# An antibody Fv against a colicin E3-like ribonuclease domain

One lysine stood out in this site: set in a loop rich in lysine and glycine, it met acidic side chains from both chains of the starting antibody Fv. It belonged to the target, a bacterial colicin E3-like ribonuclease domain-containing protein. All structures and binding effects described here came from computation, not from measurement.

Target sequence: MPDGGGEDRKENPNKSESPTWKDKKMKNEGNGVKSTGKGKKKRFYDWDYTHNDIEVYDRNRRHLGSMNPTTGKMYKGPVKGRVLPK

Starting Fv: VH: EVQLVQSGAEVKKPGESLKISCKGSGYNIDLTLMGWVRQMPGKGLEWMGDIFLVNLDTTYSEKFKVQVTISADKSISTAYLQWSSLKASDTAMYYCARWVDIKLNGKDIYEAYWGQGTLVTVSS VL: DIVMTQTPLSLSVTPGQPASISCRSSQSLLDDSGDTDLHWYLQKPGQSPQLLIYKASNRFSGVPDRFSGSGSGTDFTLKISRVEAEDVGVYYCSQDYDDSDTFGQGTKVEIK

Co-folded model of the target and the binder:
């Protein structure tokens, strides 16, 4: 078992309690979608109410995976063909 | 801690192919841009291009886009720079670099780390 | 590409004296999130470049406080309040504002 001291497995926060979702660098894009960066660094974010995590998409709105709403760490890979509707 | 380890120095002849590597380690490699920078002898730094490891989205400098190929194997956190046919003018030091611009638990993180360099010498 | 122009290209400094390096971009580096996408690197002799200042004015971890960056828009300055022997090398500004990153030409700093 890994020993990390502060690596407790906790339930994901609600959207309103997510430090990652509330990060000031995230800009509102409308329809509940947020974004960071621009150009090659552009990322779109959509809240997943089923898992209380953050779906992440690239600059072309193609799925990159899921992000931990507390740590901001990616922990699921992309789902083939999944896109973020405009 | 972030580390970038590049493959060793190369001595090649014009017309030969070459693929050099840069292996990285760090926290959130899926959000990492890995790039290549050329430094010709006695000259400044020139960005060649980069690759976003999570989706292999690659961006090239206009100067280099037909001269080299940038690729990666994200399963081993490694980026590559490749020539199909080297020229004497490709003699240079090649650095890989890693850029990170993310937030973690409300902490603003901007980082740039560089590999040790790979000297490529191309002579007839 | 965004052109980054450094002045001077060479600087000879008496130890303990201040140094100032200018970097000018061909367009504003202020992005939509409010960040200024301008960074400073030092390449010491025989070494890889190392990050000194990020986003115009923020010192990277471990960088001595004698280094400071300032400026906005298109005009930026790196200052060394008291140059030491270990500060010798080539200083580069860079931008990552658009898809194509670019570096300034470099400013070689020497001790006289």

Binder residues are marked HC for the heavy chain or LC for the light chain, and numbering runs sequentially along each chain rather than following an antibody scheme. The lysine was target K40, which formed salt bridges with HC D50 and LC D101. Target K25, K41 and R59 also had acidic partners, while target L64 and M74 offered a nonpolar surface. Each step was made on the template, meaning the best design up to that point, and was compared with it.

## CDR-H1 and CDR-H2 at the nonpolar surface

Step 1 made the substitution HC I29F in CDR-H1, where the isoleucine had no lasting contact with the target. The variant was predicted to bind more weakly and was set aside. It could not be placed reliably on the target, so there were no contacts to explain the loss.

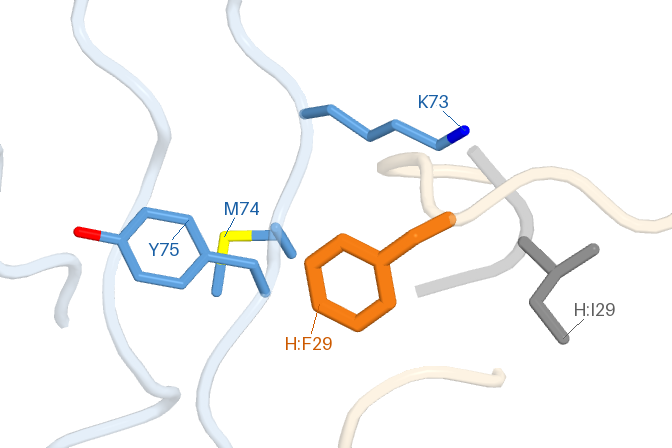
HC I29F, overlaid on the template's pose near target K73, M74 and Y75, with the old side chain in gray, the new one in orange and target residues in blue. Throughout, dashed lines are the polar contacts of just the one model drawn; the text counts only contacts that most of the models share.

Step 2 combined HC F52H, HC D57P and LC D32N. In CDR-H2, the phenylalanine had rested against target R43 and the aspartate had paired with target R59; LC D32, in CDR-L1, had only grazed target K27. The modelled interaction got much weaker, and the template stayed. No dependable pose emerged. Losing negative charges, shrinking an aromatic ring or constraining the loop with proline could each have contributed.

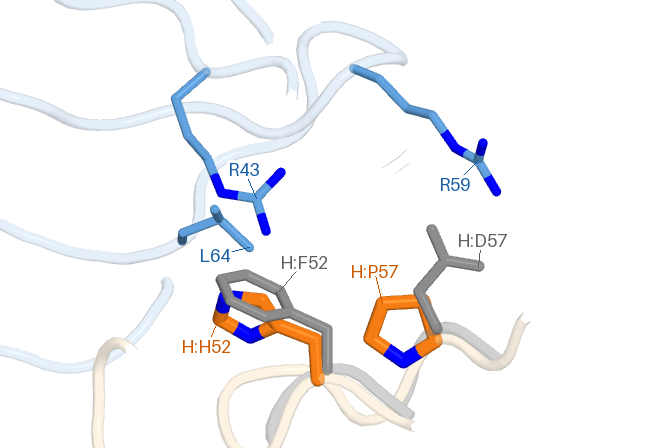
HC F52H and HC D57P, overlaid on the template's pose beside target R43, R59 and L64.

## CDR-H3 around target D23 and K25

In step 3, HC K103L replaced a CDR-H3 lysine that had lain against target K25. This design was expected to be a stronger binder and became the template. The leucine made only light contact with target D23 and K25, so the benefit probably came less from new packing than from removing a positive charge beside a target lysine.

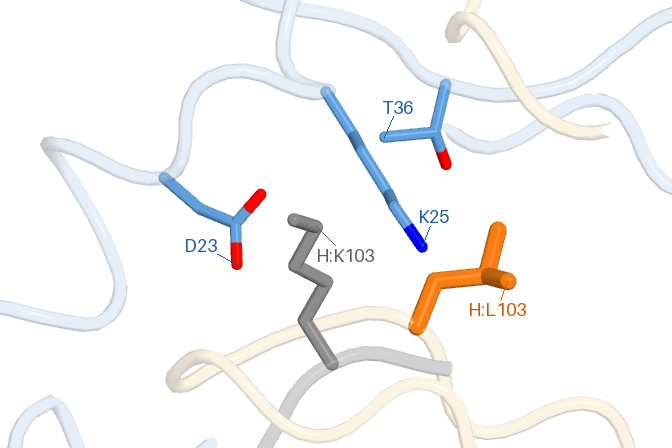
HC K103L with target D23, K25 and T36.

Step 4 brought together HC N55Q, HC L103F and LC S33T. The asparagine had hydrogen-bonded to target D58, the leucine had brushed target D23 and K25, and the serine had leaned on target K25. Predicted binding was about the same, and none of these was kept. HC Q55 lay against target R62 and L64 and bonded to the backbone of target H63. HC F103 sat more fully on target D23 and K25, LC T33 skimmed target K25 and G37, and HC D57 switched its salt bridge from target R59 to R62. Gains and losses may have cancelled.

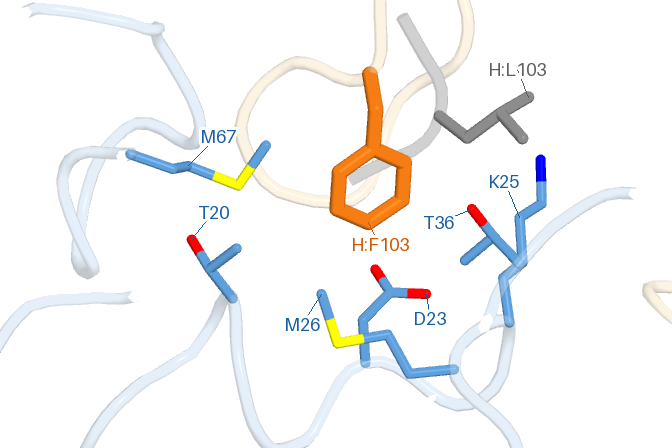
HC L103F among target T20, D23, K25, M26, T36 and M67.

Step 5, HC N105G, removed the side chain of a residue that had hydrogen-bonded to the backbone of target T70 and T71 and, through its own backbone, to target D23. The modelled interaction held level, leaving the template as it was. Glycine made a backbone-to-backbone bond with target T71, while HC L103 and HC L104 settled against target D23 and K73, respectively. These adjustments may have made up for the missing amide.

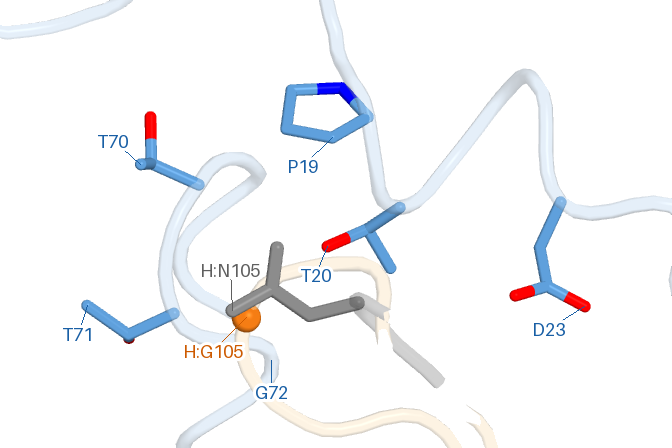
HC N105G near target D23, T70 and T71.

## The heavy-chain loops along target R62 to P78

Step 6 paired HC I29F with HC N55K. The isoleucine still had no regular partner on the target, and the asparagine still bonded to target D58. The pair was predicted to bind more tightly, and both substitutions were carried forward. HC F29 lay along target M74, Y75, K76 and G77. HC K55 stretched across target R62 and L64 and hydrogen-bonded to the backbone of target H63, although HC D57 lost its salt bridge to target R59.

The added packing plausibly helped, but neither substitution could take the credit. HC I29F alone had been unfavorable on an earlier template, and glutamine at HC 55 had made similar contacts in step 4 without a net gain. Their value seemed to depend on context.

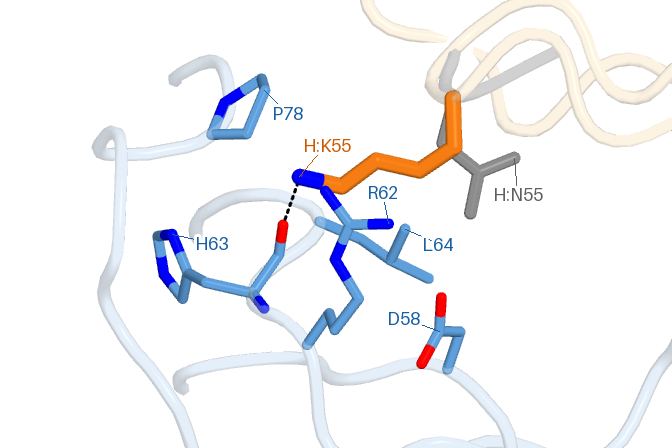
HC N55K beside target D58, R62, H63, L64 and P78.

In step 7, HC L104R changed a CDR-H3 leucine that had rested on target T71. The result was expected to be a weaker binder and was dropped. The arginine sat close to target K73, and HC G106 lost its backbone hydrogen bond to target D23. Repulsion between positive charges was the likely cause, echoing step 3.

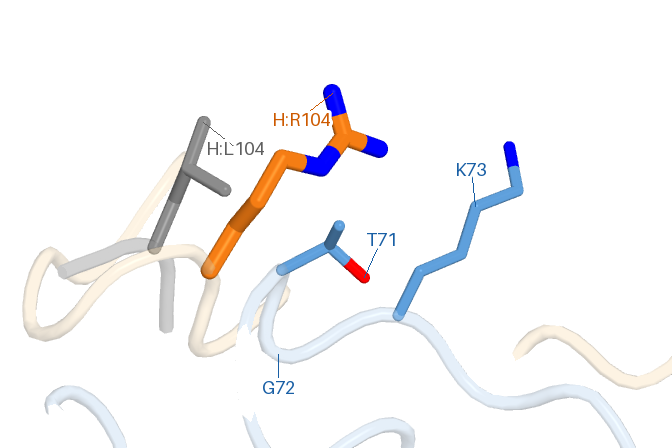
HC L104R with target T71, G72 and K73.

## CDR-H3 facing target K25

Step 8 made HC L103K and HC D108S. The leucine had covered target D23, K25 and M26, and the aspartate had formed a salt bridge with target K25. Predicted binding became much weaker, so the template was retained. The complex was too uncertain for contacts to be read. Restoring a lysine while removing an acid would have made the loop more positive opposite target K25, a plausible penalty, though the separate shares were unknown.

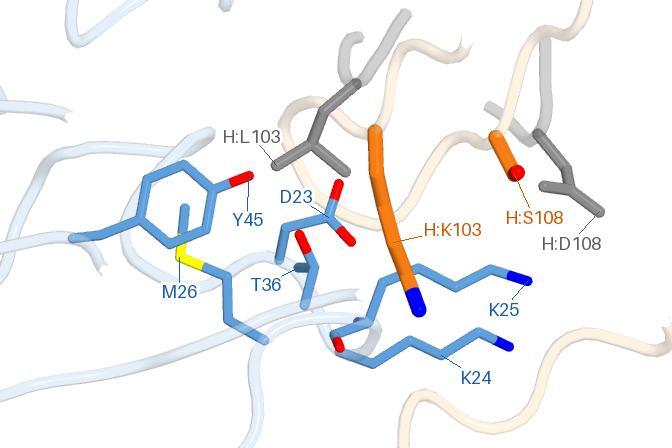
HC L103K and HC D108S, overlaid on the template's pose near target D23, K25 and M26.

## CDR-H2 beside target D58 and R43

Step 9, HC D57E, lengthened an acidic side chain that by now sat near another acid, target D58. The modelled interaction got weaker, and the aspartate stayed. Glutamate remained close to that like charge, while HC F29 lost contact with target K76 and G77, and HC K55 with target R62. The extra length may have nudged neighboring residues out of place without relieving the repulsion.

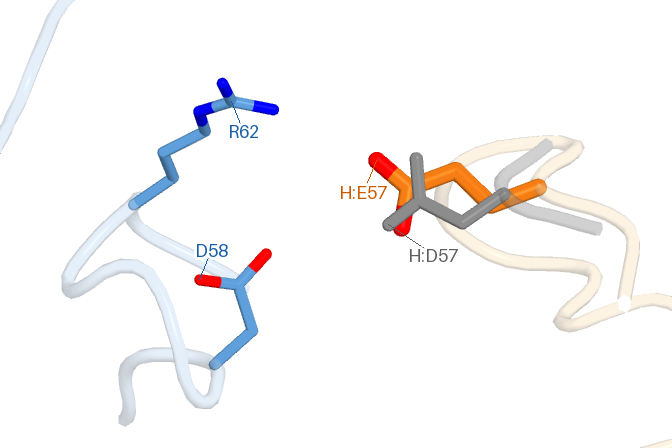
HC D57E next to target D58 and R62.

With HC F52E, step 10 put an acid in place of the ring that had lain over target R43 and L64. This variant was predicted to bind more weakly and was not kept. The glutamate scarcely reached either residue and formed no salt bridge with the arginine. An arginine offers a flat group and a carbon chain as well as a charge, and here an aromatic ring apparently suited it better.

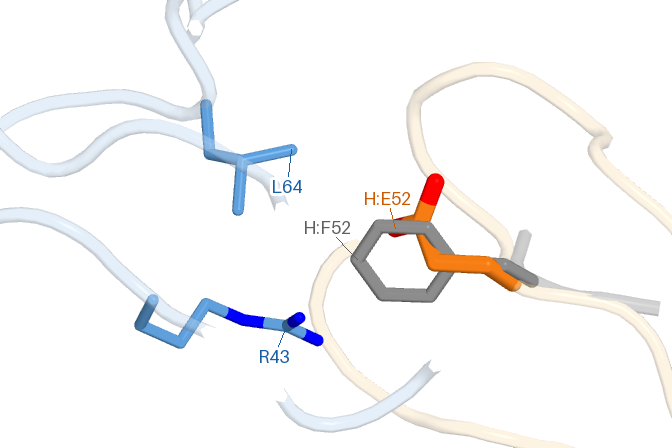
HC F52E facing target R43 and L64.

## Target K41 and the surrounding contacts

Step 11, HC Y110F, took the hydroxyl off a CDR-H3 tyrosine at the fringe of target K41. Expected binding was essentially unchanged, as was the template. Phenylalanine made the same glancing contact, suggesting that the hydroxyl mattered little. The salt bridge from HC D108 to target K25 disappeared at no evident cost.

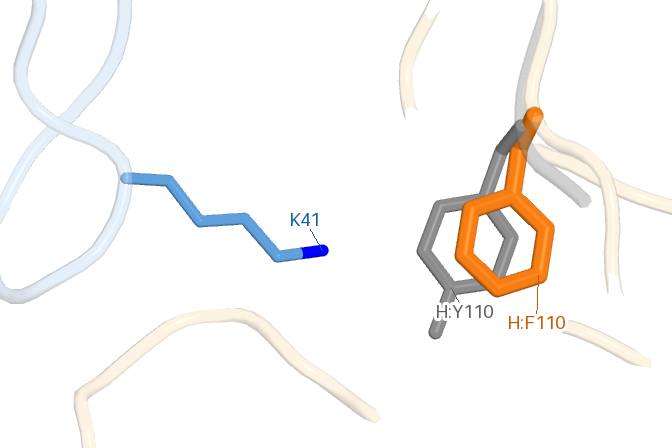
HC Y110F near target K41.

Step 12 combined HC K55Y, HC L103P and LC S33N. The lysine had contacted target R62, H63 and L64, the leucine target D23, K25 and M26, and the serine the backbone of target G37. The modelled interaction came out about equal, and the variant was not adopted. HC Y55 preserved the lysine's packing and its bond to the backbone of target H63. HC P103 moved onto target T36, and LC N33 bonded to the backbone of target K25 and G37. In this combination, at least, the positions seemed to tolerate quite different shapes.

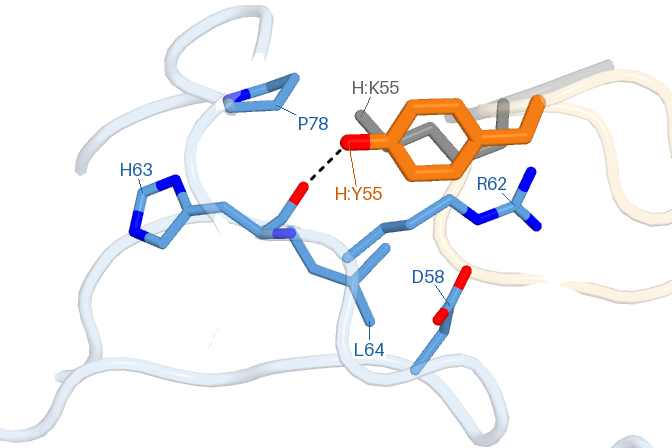
HC K55Y with target D58, R62, H63, L64 and P78.

Step 13 introduced HC L33D and HC V54F. The CDR-H1 leucine had pressed against target K41, and the CDR-H2 valine against target L64 and P78. The design was expected to be a far weaker binder and was discarded. With no trustworthy pose, the cause remained open. Aspartate may have sacrificed nonpolar contact with the lysine's long stem, or phenylalanine may have been too bulky for the valine's space.

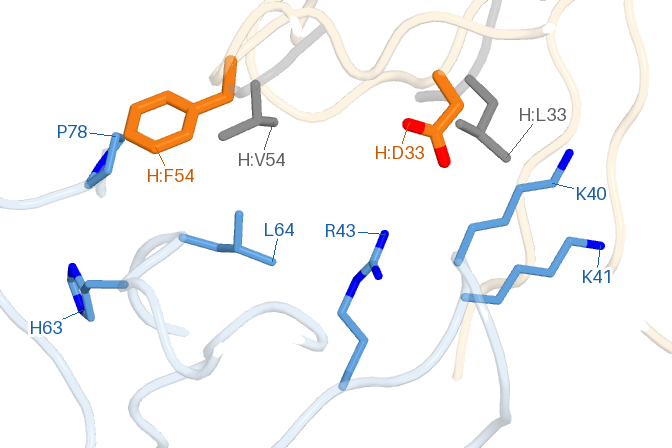
HC V54F and HC L33D, overlaid on the template's pose among target K40, K41, L64 and P78.

Step 14 made HC N28S in CDR-H1, with HC W99E and HC D108S in CDR-H3. Neither the asparagine nor the tryptophan had touched the target consistently, whereas the aspartate had lain against target K25 in a salt bridge. The modelled interaction got stronger, and all three entered the template.

HC E99 formed a salt bridge with target K41, and HC L33 gained contact with target K40. HC S28 had no steady partner, and HC S108 only brushed target K25. The new charge pair was the likeliest source of the gain, although no variant isolated it. Set beside step 8, this showed that HC D108 was dispensable in at least one setting.

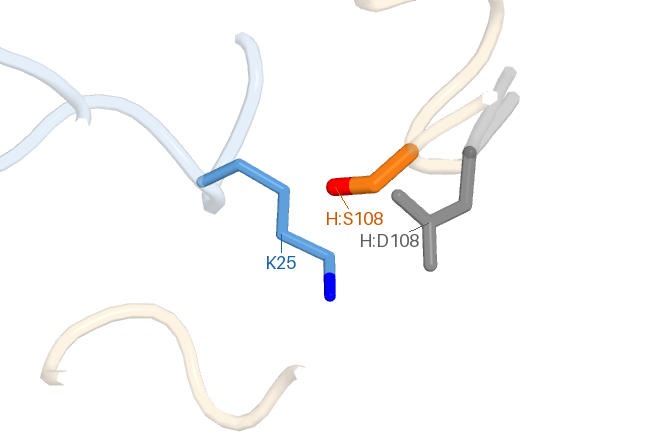
HC D108S beside target K25.

## CDR-L3 along target K38 to K40

In step 15, LC D99T replaced a CDR-L3 aspartate that had paired with target R59. It had also hydrogen-bonded to target K40 through its own backbone, and to that lysine's backbone through its side chain. The variant was predicted to bind much more weakly, so the aspartate remained. Threonine kept only the bond from its own backbone. The carboxylate had apparently tied two target loops to the binder, which a neutral, branched side chain could not do.

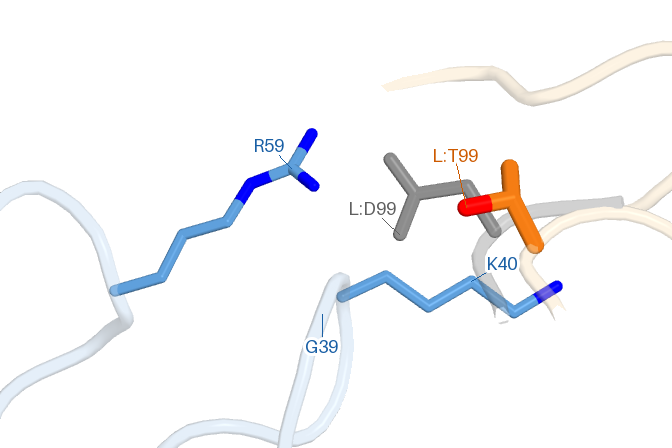
LC D99T with target G39, K40 and R59.

Step 16, LC D98P, changed the adjacent aspartate, which had made only slight contact with target K40. A weaker binder was expected from this substitution, and the template stood. Proline rested on target K38, and LC D32 gained a salt bridge to the same lysine, so the contacts did not explain the loss. A stiffer backbone or less negative charge near this basic loop may have been responsible.

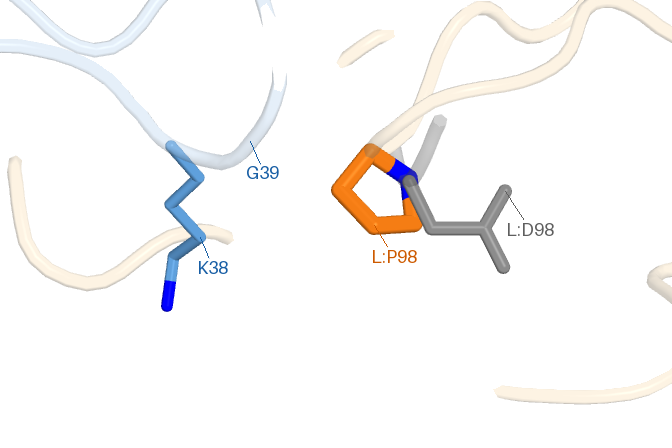
LC D98P beside target K38 and G39.

## The whole interface

The best design overall was the template from step 14, carrying HC N28S, I29F, N55K, W99E, K103L and D108S with an unchanged LC. It was predicted to bind much more tightly than the starting Fv, and its interface was modelled with moderate confidence.

Final Fv: VH: EVQLVQSGAEVKKPGESLKISCKGSGYSFDLTLMGWVRQMPGKGLEWMGDIFLVKLDTTYSEKFKVQVTISADKSISTAYLQWSSLKASDTAMYYCAREVDILLNGKSIYEAYWGQGTLVTVSS VL: DIVMTQTPLSLSVTPGQPASISCRSSQSLLDDSGDTDLHWYLQKPGQSPQLLIYKASNRFSGVPDRFSGSGSGTDFTLKISRVEAEDVGVYYCSQDYDDSDTFGQGTKVEIK

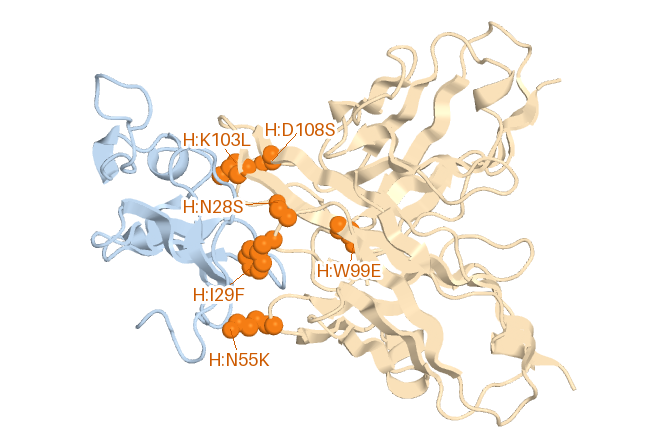
The whole final complex, with the target in pale blue, the binder in pale orange and side chains that differ from the start as orange spheres.

The predictions favored a binder that met this basic target with well-placed acids. HC D50 and LC D101 paired with target K40; HC E99, HC D101 and LC D96 with target K41; and LC D35 with target K25. Most of these were never varied, so their support came from contacts alone. The clearest case was aspartate at LC 99, which linked the backbone of target K40 to target R59.

Around those charges, the predictions favored nonpolar packing: an aromatic ring at HC 52 over target R43 and L64, with HC F29, L31, L33 and V54 covering nearby surface and LC Y97 lying on target K38. HC 55 accommodated a long side chain able to reach the backbone of target H63, and HC 103 did better uncharged.

They disfavored positive charge at HC 103 or 104 opposite target lysines, a longer acid at HC 57, proline at LC 98 and, especially, loss of the carboxylate at LC 99. Nor did they reward negative charge everywhere: an acid was favored where it could reach a basic partner without displacing good nonpolar contact.